# Mutating a nanobody against an Actinomadura MmcQ/YjbR protein

The target was an MmcQ/YjbR family DNA-binding protein from Actinomadura.

Target sequence: MSREMVVLSRQQPDLAVLPELVASASGTDLKVGGPYVFDAQDRLLLHVREPVLVTVPGEVQRLLGLPIEEPVWWVELHAATDPAEAERIARHCADAFAAQHDGTVWSESGK

Starting nanobody, numbered sequentially along its chain: QVQLQESGGGLVQAGGSLRLSCAASGNTFDNREIGWYRQAPGKEREFVAAISYYRKASYADSVKGRFTISRDNAKNTVYLQMNSLKPEDTAVYYCASGPIRYWGQGTQVTVSS

The two are predicted to dock like this:
């Protein structure tokens, strides 16, 4: 199971859409506070870090092993390891975020 | 977020050496990779060298054999030893932690022929 996922996209991500992505991910009541997602018990499930534009040629290949040309937007999603639902929500958000911005998802566990 | 300060740049003749330092300010290093990058006028910023917390180093092909990166985790400092410098190494050199690129002012290296 991966605690970290990276979304790589040509278009600048808009974190303002995070509440909509979270709502589409679950039939449960989740809370979104800025870049953070919590469950109904106020446990932190997901932290979406601030987007970074990666401009150095070859950097994504060096860091992640993906043949993606720069410049590219990089968004890290960090899921809690407990509860296990946190990773499911993170993966859904990463996939949805990538689809919305014509991006690619990388995760630690994808290997 | 770690604040990093570059130092050690200067003017040197081709074939000479310089040692750059990258020191943490305000916070200690994370367990993240620390890297050196450079940008010459009119060119894209490019990767030079990086070192993991466990001292595994990697280098751009253009500097292999001439540059050596090292780190002292107790001092929160990363060093770039640059030997056999060429005019093509002339650039502003930056250090950065991980993929998040908050570029400082850098340190100018000028290699005269």
């Amino acid at each position: 199971m991966s605690r970290e996922m990276v979304v790589l996209s040509r278009q600048q991500p808009d974190l303002a859409v995070l509440p909509e992505l979270v709502a589409s991910a679950s039939g449960t009541d989740l809370k979104v506070g800025g870049p953070y997602v919590f469950d109904a018990q106020d446990r932190l499930l997901l932290h979406v870090r601030e987007p970074v534009l990666v401009t150095v040629p070859g950097e994504v290949q060096r860091l992640l092993g993906l043949p993606i040309e720069e410049p590219v937007w990089w968004v890290e999603l960090h899921a809690a390891t407990d509860p296990a639902e946190a990773e499911r929500i993170a993966r859904h958000c990463a996939d949805a975020f990538a689809a919305q911005h014509d991006g690619t998802v990388w995760s630690e566990s994808g290997k | 977020q770690v604040q990093l300060q570059e130092s050690g740049g200067g003017l040197v003749q081709a074939g000479g050496s310089l040692r750059l330092s990258c020191a943490a300010s305000g916070n200690t290093f994370d367990n993240r990779e620390i890297g050196w990058y450079r940008q010459a006028p009119g060119k894209e910023r490019e990767f030079v060298a990086a070192i993991s917390y466990y001292r595994k180093a990697s280098y751009a092909d253009s500097v292999k054999g001439r540059f050596t990166i090292s780190r002292d985790n107790a001092k929160n400092t990363v060093y770039l030893q640059m030997n056999s410098l060429k005019p093509e190494d002339t650039a502003v050199y930056y250090c950065a932690s991980g993929p998040i690129r908050y570029w400082g002012q850098g340190t100018q290296v000028t290699v005269s022929s």

All structures and binding outcomes here were computed, not measured.

## 1. Ala50→Tyr/Ser58→Trp

The Ala50→Tyr/Ser58→Trp change was predicted to hurt binding relative to the starting design, the first parent. Both small CDR2 residues had grazed Arg62, on a target helix. With two aromatics in their place, no reliable binding pose emerged. Crowding is plausible, though neither mutation can be blamed individually.

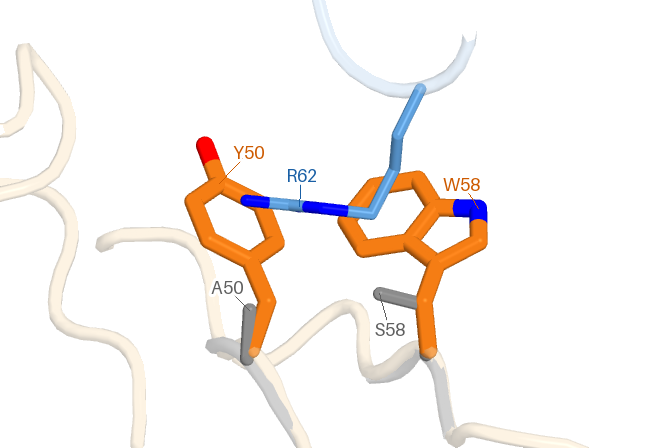
Ala50→Tyr/Ser58→Trp overlaid on the parent's pose near target Arg62, with old side chains gray, new ones orange and target residues blue. Throughout, dashed lines are the polar contacts of just the one model drawn; the description keeps to bonds found in a majority of the models.

## 2. Ala50→Ile

Binding was examined for the Ala50→Ile variant, and the prediction was a large loss relative to the parent. Alanine's light touch on target Arg62 gave way to an uncertain complex, suggesting that this CDR2 site had little room for a branched side chain.

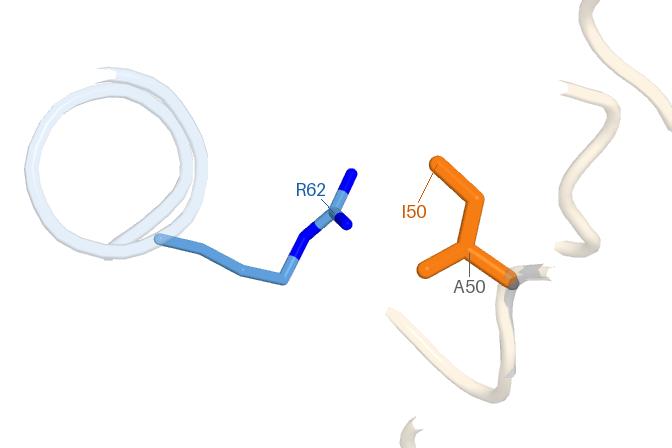
Ala50→Ile superimposed on the parent's pose, with target Arg62.

## 3. Glu33→Ile

Computed against the parent, Glu33→Ile came out negative for binding. This CDR1 glutamate had formed a salt bridge with target Arg62. Isoleucine cannot pair with a positive charge, which may explain why the variant found no dependable pose.

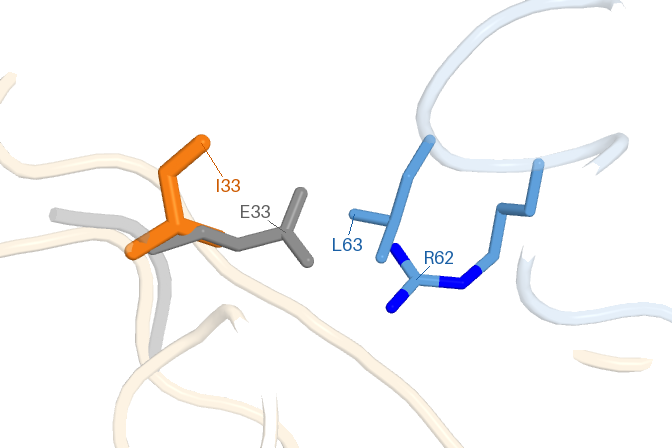
Glu33→Ile on the parent's pose, with target Arg62 and Leu63.

## 4. Arg101→Ile

The Arg101→Ile change was predicted to weaken binding. The CDR3 arginine had only brushed Val52, on a target strand, yet its replacement left the nanobody's placement uncertain. So marginal a contact does not explain the loss.

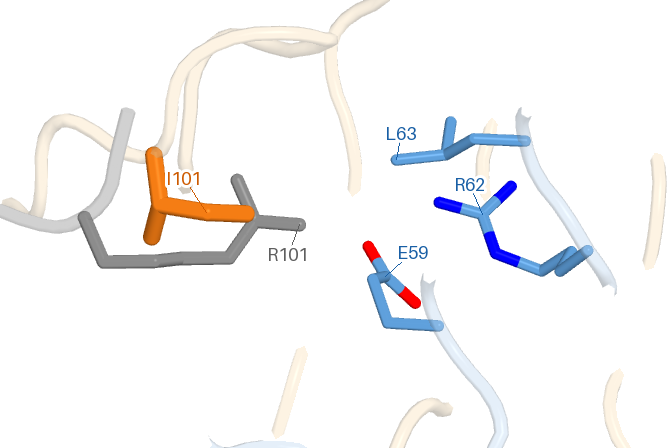
Arg101→Ile, with target Glu59, Arg62 and Leu63.

## 5. Ala50→Glu/Arg101→His

For Ala50→Glu/Arg101→His, the predicted result was a loss relative to the parent. The original residues had lightly touched target Arg62 and Val52, respectively, and the variant had no clear pose. An acid near Arg62 sounds attractive, but glutamate may have been too large for position 50, or the histidine may have been responsible.

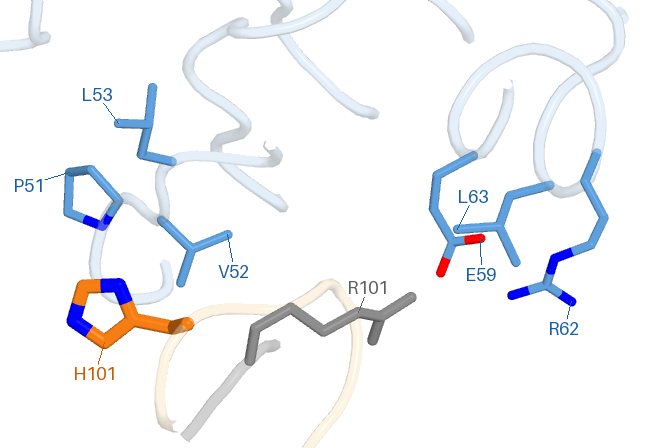
Arg101→His, with target residues including Val52, Glu59 and Arg62.

## 6. Glu33→Asp/Pro99→Met/Tyr102→Glu

The computed outcome of Glu33→Asp/Pro99→Met/Tyr102→Glu was negative for binding. In the parent, Glu33 paired with target Arg62, while in CDR3 Pro99 rested against target Trp74 and Tyr102 made no lasting contact. The variant could not be placed reliably. Aspartate's shorter reach or the loss of proline's rigid ring could each have contributed.

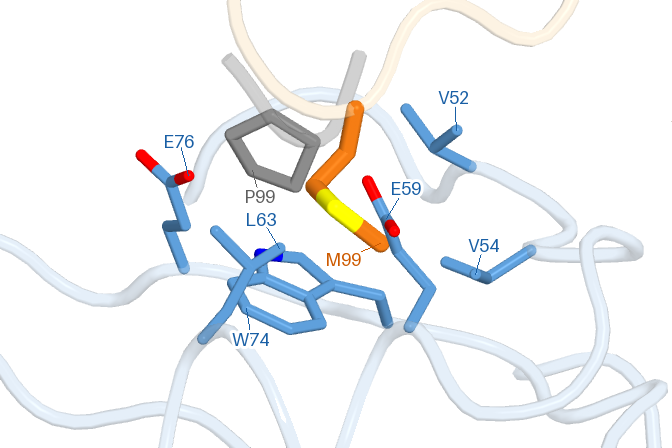
Pro99→Met overlaid on the parent's pose, with target residues including Val52 and Trp74.

## 7. Glu33→Pro

The Glu33→Pro change was predicted to hurt binding badly, and no trustworthy pose remained. Like isoleucine, proline removed the charge that had paired with target Arg62, and it may also have strained the backbone. Every replacement of Glu33 had fared worse, so the starting design appeared to rely on it.

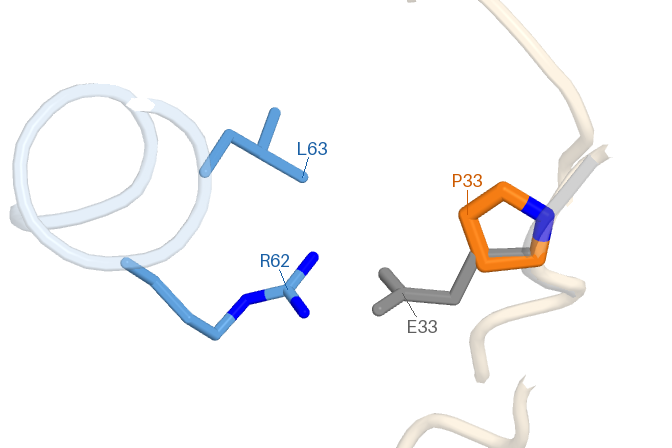
Glu33→Pro on the parent's pose, with target Arg62 and Leu63.

## 8. Arg101→Tyr

For the Arg101→Tyr variant, the prediction was approximate parity with the parent. Tyrosine lay against target Val52, which arginine had merely grazed. Arginine was therefore replaceable, but the added hydrophobic contact brought no clear benefit, and the mutation was not kept.

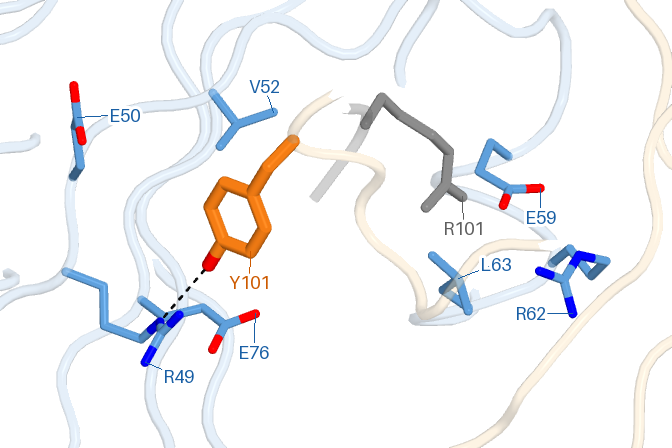
Arg101→Tyr, with Val52 and surrounding target residues.

## 9. Ser58→Asp/Gly98→Ile/Arg101→Gly

Computed against the parent, Ser58→Asp/Gly98→Ile/Arg101→Gly came out positive for binding. Asp58 turned serine's faint contact with target Arg62 into a salt bridge. In CDR3, Ile98 packed against target Leu63, where glycine had made no steady contact, and Gly101 still only skimmed Val52.

Matching a charge and a hydrophobic side chain to neighbors on the target helix plausibly helped, although no mutation was tested alone. This variant became the parent.

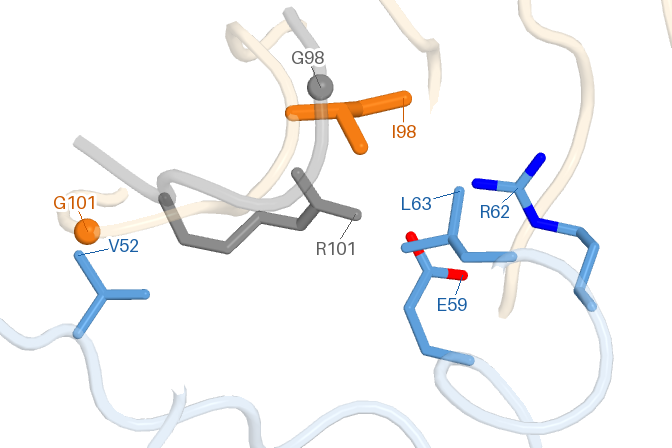
Arg101→Gly and Gly98→Ile, with target Val52, Glu59, Arg62 and Leu63.

## 10. Asp58→Met/Ile98→Phe/Pro99→Tyr

The Asp58→Met/Ile98→Phe/Pro99→Tyr change was predicted to weaken binding sharply, and its pose was unresolved. Methionine could not preserve the salt bridge to target Arg62. The aromatics may also have been too bulky where Ile98 had met target Leu63 and Pro99 had nestled against Val52 and Trp74.

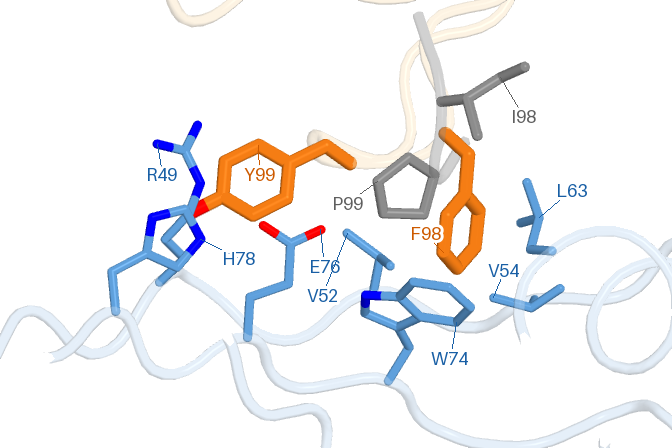
Pro99→Tyr and Ile98→Phe overlaid on the parent's pose, with target residues including Val52, Leu63 and Trp74.

## 11. Ile98→Tyr/Gly101→Met

Binding was examined for Ile98→Tyr/Gly101→Met, and the prediction was a large loss. Ile98 had packed against target Leu63 and Gly101 had grazed Val52, but the variant gave no convincing complex. A second setback involving an aromatic at 98 hinted at limited space beside Leu63, though methionine's share is unknown.

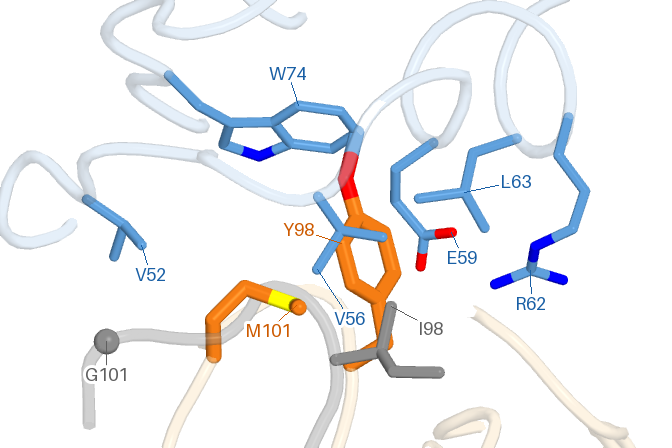
Ile98→Tyr/Gly101→Met, with target residues including Val52 and Leu63.

## 12. Asp58→Tyr/Pro99→Phe/Gly101→Phe

The computed outcome of Asp58→Tyr/Pro99→Phe/Gly101→Phe was strongly negative for binding, with no settled pose. The variant gave up the acid facing target Arg62, the proline against Val52 and Trp74, and the glycine near Val52. Three added aromatic rings may have overfilled the interface or reshaped CDR3.

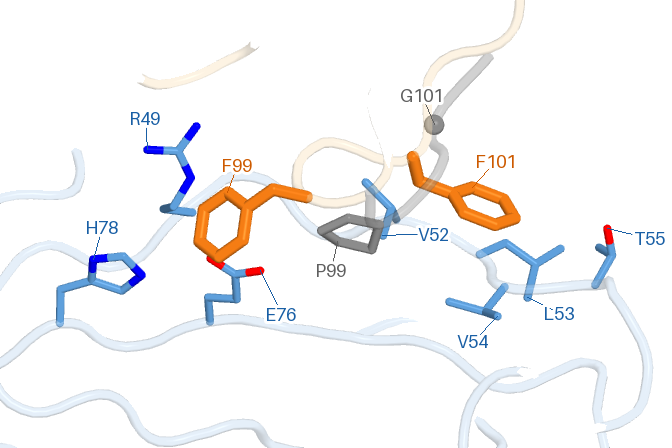
Pro99→Phe and Gly101→Phe on the parent's pose, with target residues including Val52 and Val54.

## 13. Ala57→Thr

The Ala57→Thr change was predicted to help binding, and the variant became the parent. Neither residue at this CDR2 position made steady contact with the target, so contacts do not explain the gain. Threonine favors extended backbones and might have steadied the neighboring Asp58, but that is conjecture.

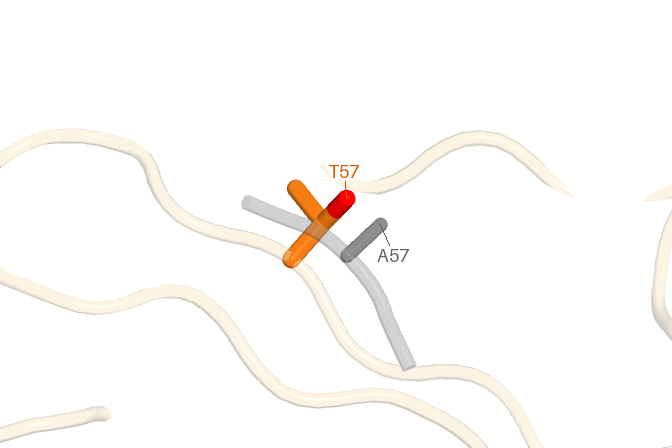
Ala57→Thr, with no target residue near enough to be drawn.

## 14. Asn31→Phe/Ile100→Pro

For Asn31→Phe/Ile100→Pro, the predicted result was a gain over the parent. Position 31, in CDR1, stayed clear of the target before and after. In CDR3, Ile100 had brushed target Val52, Leu53, Val54 and Glu59, whereas Pro100 packed against Glu59. Consecutive prolines may have stiffened the loop usefully, though Phe31 could have contributed indirectly.

Elsewhere, the nanobody's Arg32 lost both its salt bridge to target Glu76 and its unfavorable proximity to target Arg49. Framework Tyr37 lost a hydrogen bond to target Arg62. Both mutations were carried forward.

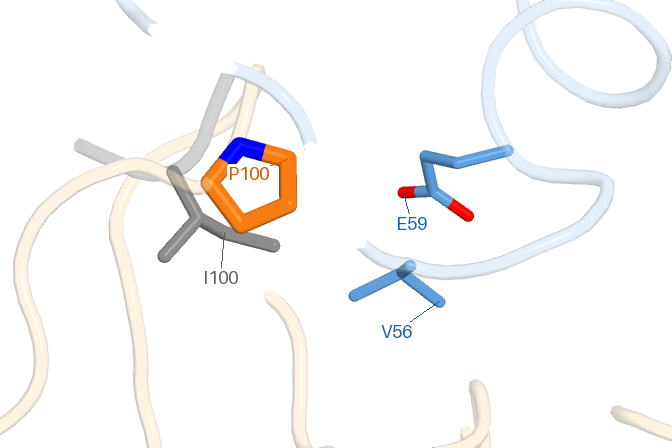
Ile100→Pro, with target Val56 and Glu59.

## 15. Arg55→Gly/Pro100→Leu

Computed against the parent, Arg55→Gly/Pro100→Leu came out strongly negative for binding. Position 55, in CDR2, had no steady target contact in either form. Leu100 gave up proline's packing against target Glu59 and only grazed Arg49 and Val52, while the nanobody's Pro99 lost its contact with Val52.

Tyr37 regained its hydrogen bond to target Arg62, but this did not compensate. A displaced CDR3 is the likely explanation, although Gly55 cannot be ruled out.

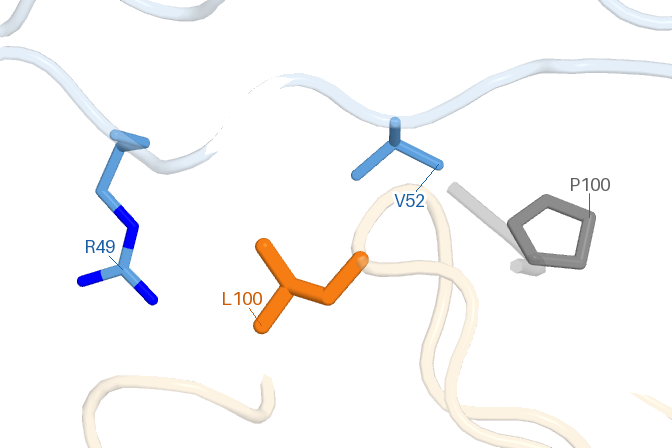
Pro100→Leu, with the parent laid onto the variant's pose and target Arg49 and Val52 shown.

## 16. Phe29→His/Asp58→Asn

The Phe29→His/Asp58→Asn change was predicted to be roughly neutral for binding. In CDR1, Phe29 had packed against target Arg49 and His78, while histidine made no lasting contact. Asn58 reduced the salt bridge with target Arg62 to a light touch, and the nanobody's Arg32 again approached the like-charged Arg49.

The contacts alone would have suggested a loss, so neither original interaction appeared indispensable. The parent was retained.

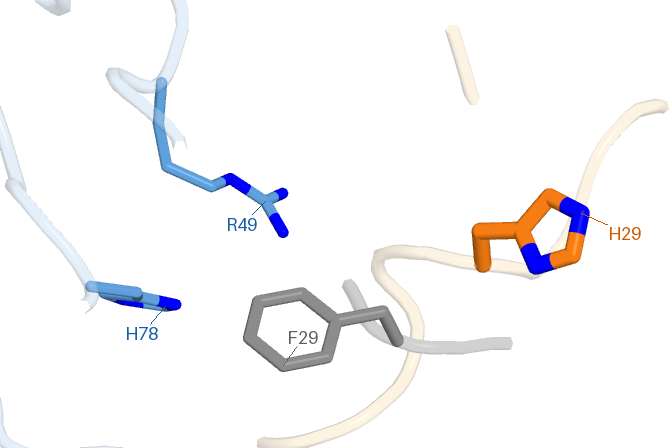
Phe29→His, with target Arg49 and His78.

## 17. Pro100→Lys

For the Pro100→Lys variant, the prediction was a large loss relative to the parent. Lysine might have paired with target Glu59, against which proline had packed, but no reliable pose emerged. This single mutation suggested that compact shape and backbone restraint mattered more here than complementary charge.

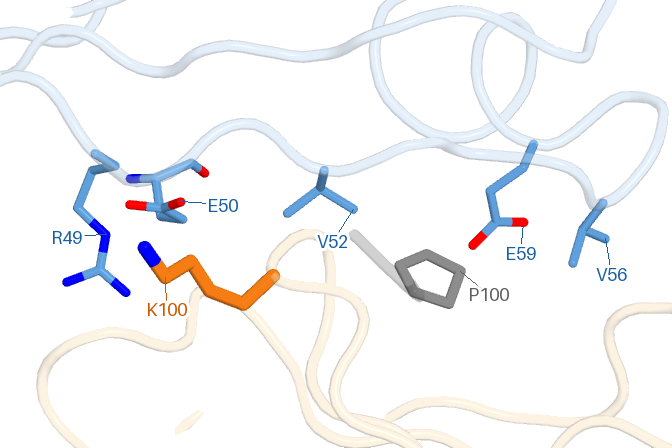
Pro100→Lys overlaid on the parent's pose, with target residues including Arg49, Val52 and Glu59.

## What the target wants from a binder

The best design was variant 14, carrying Asn31→Phe/Ala57→Thr/Ser58→Asp/Gly98→Ile/Ile100→Pro/Arg101→Gly. It was predicted to bind far better than the starting nanobody, with moderate confidence in the modelled interface.

Final sequence: QVQLQESGGGLVQAGGSLRLSCAASGNTFDFREIGWYRQAPGKEREFVAAISYYRKTDYADSVKGRFTISRDNAKNTVYLQMNSLKPEDTAVYYCASIPPGYWGQGTQVTVSS

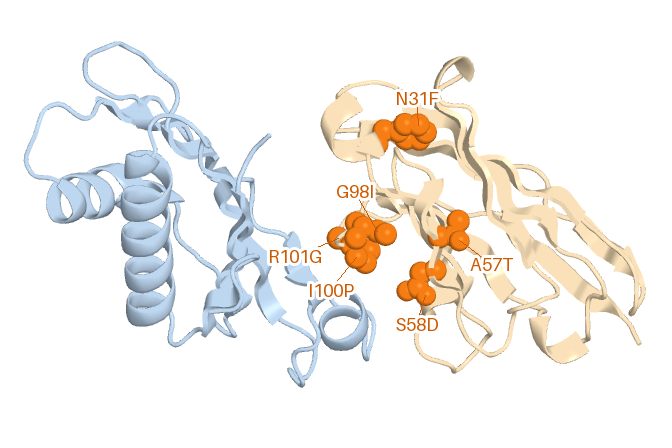
The whole final complex, with the target pale blue, the nanobody pale orange and side chains that differ from the start as orange spheres.

The predictions favored a compact, nonpolar CDR3, with Ile98 against target Leu63, Pro99 against Val52 and Trp74, and Pro100 against Glu59. The nanobody's framework supplied further packing: Tyr37 and Trp103 covered target Val56, Tyr37 also packed against and hydrogen-bonded to Glu59, Phe47 met Arg62, and Glu44 met Pro57. These framework residues were never mutated, so their importance went untested.

In the final model, acids faced two target arginines, with Asp30 pairing with Arg49 and Asp58 with Arg62, while Phe29 lay against Arg49 and His78. Asparagine at 58 and histidine at 29 were tolerated together. The predictions also favored keeping Glu33, although its salt bridge was not among the final contacts, and adopting Thr57 despite its lack of target contact.

They disfavored enlarging Ala50 and replacing Pro100 with a long, flexible side chain. Variants with aromatics at 58, 98 or 99 were also predicted to bind worse, though always alongside other mutations. Overall, the predictions favored short, close-fitting side chains over added bulk.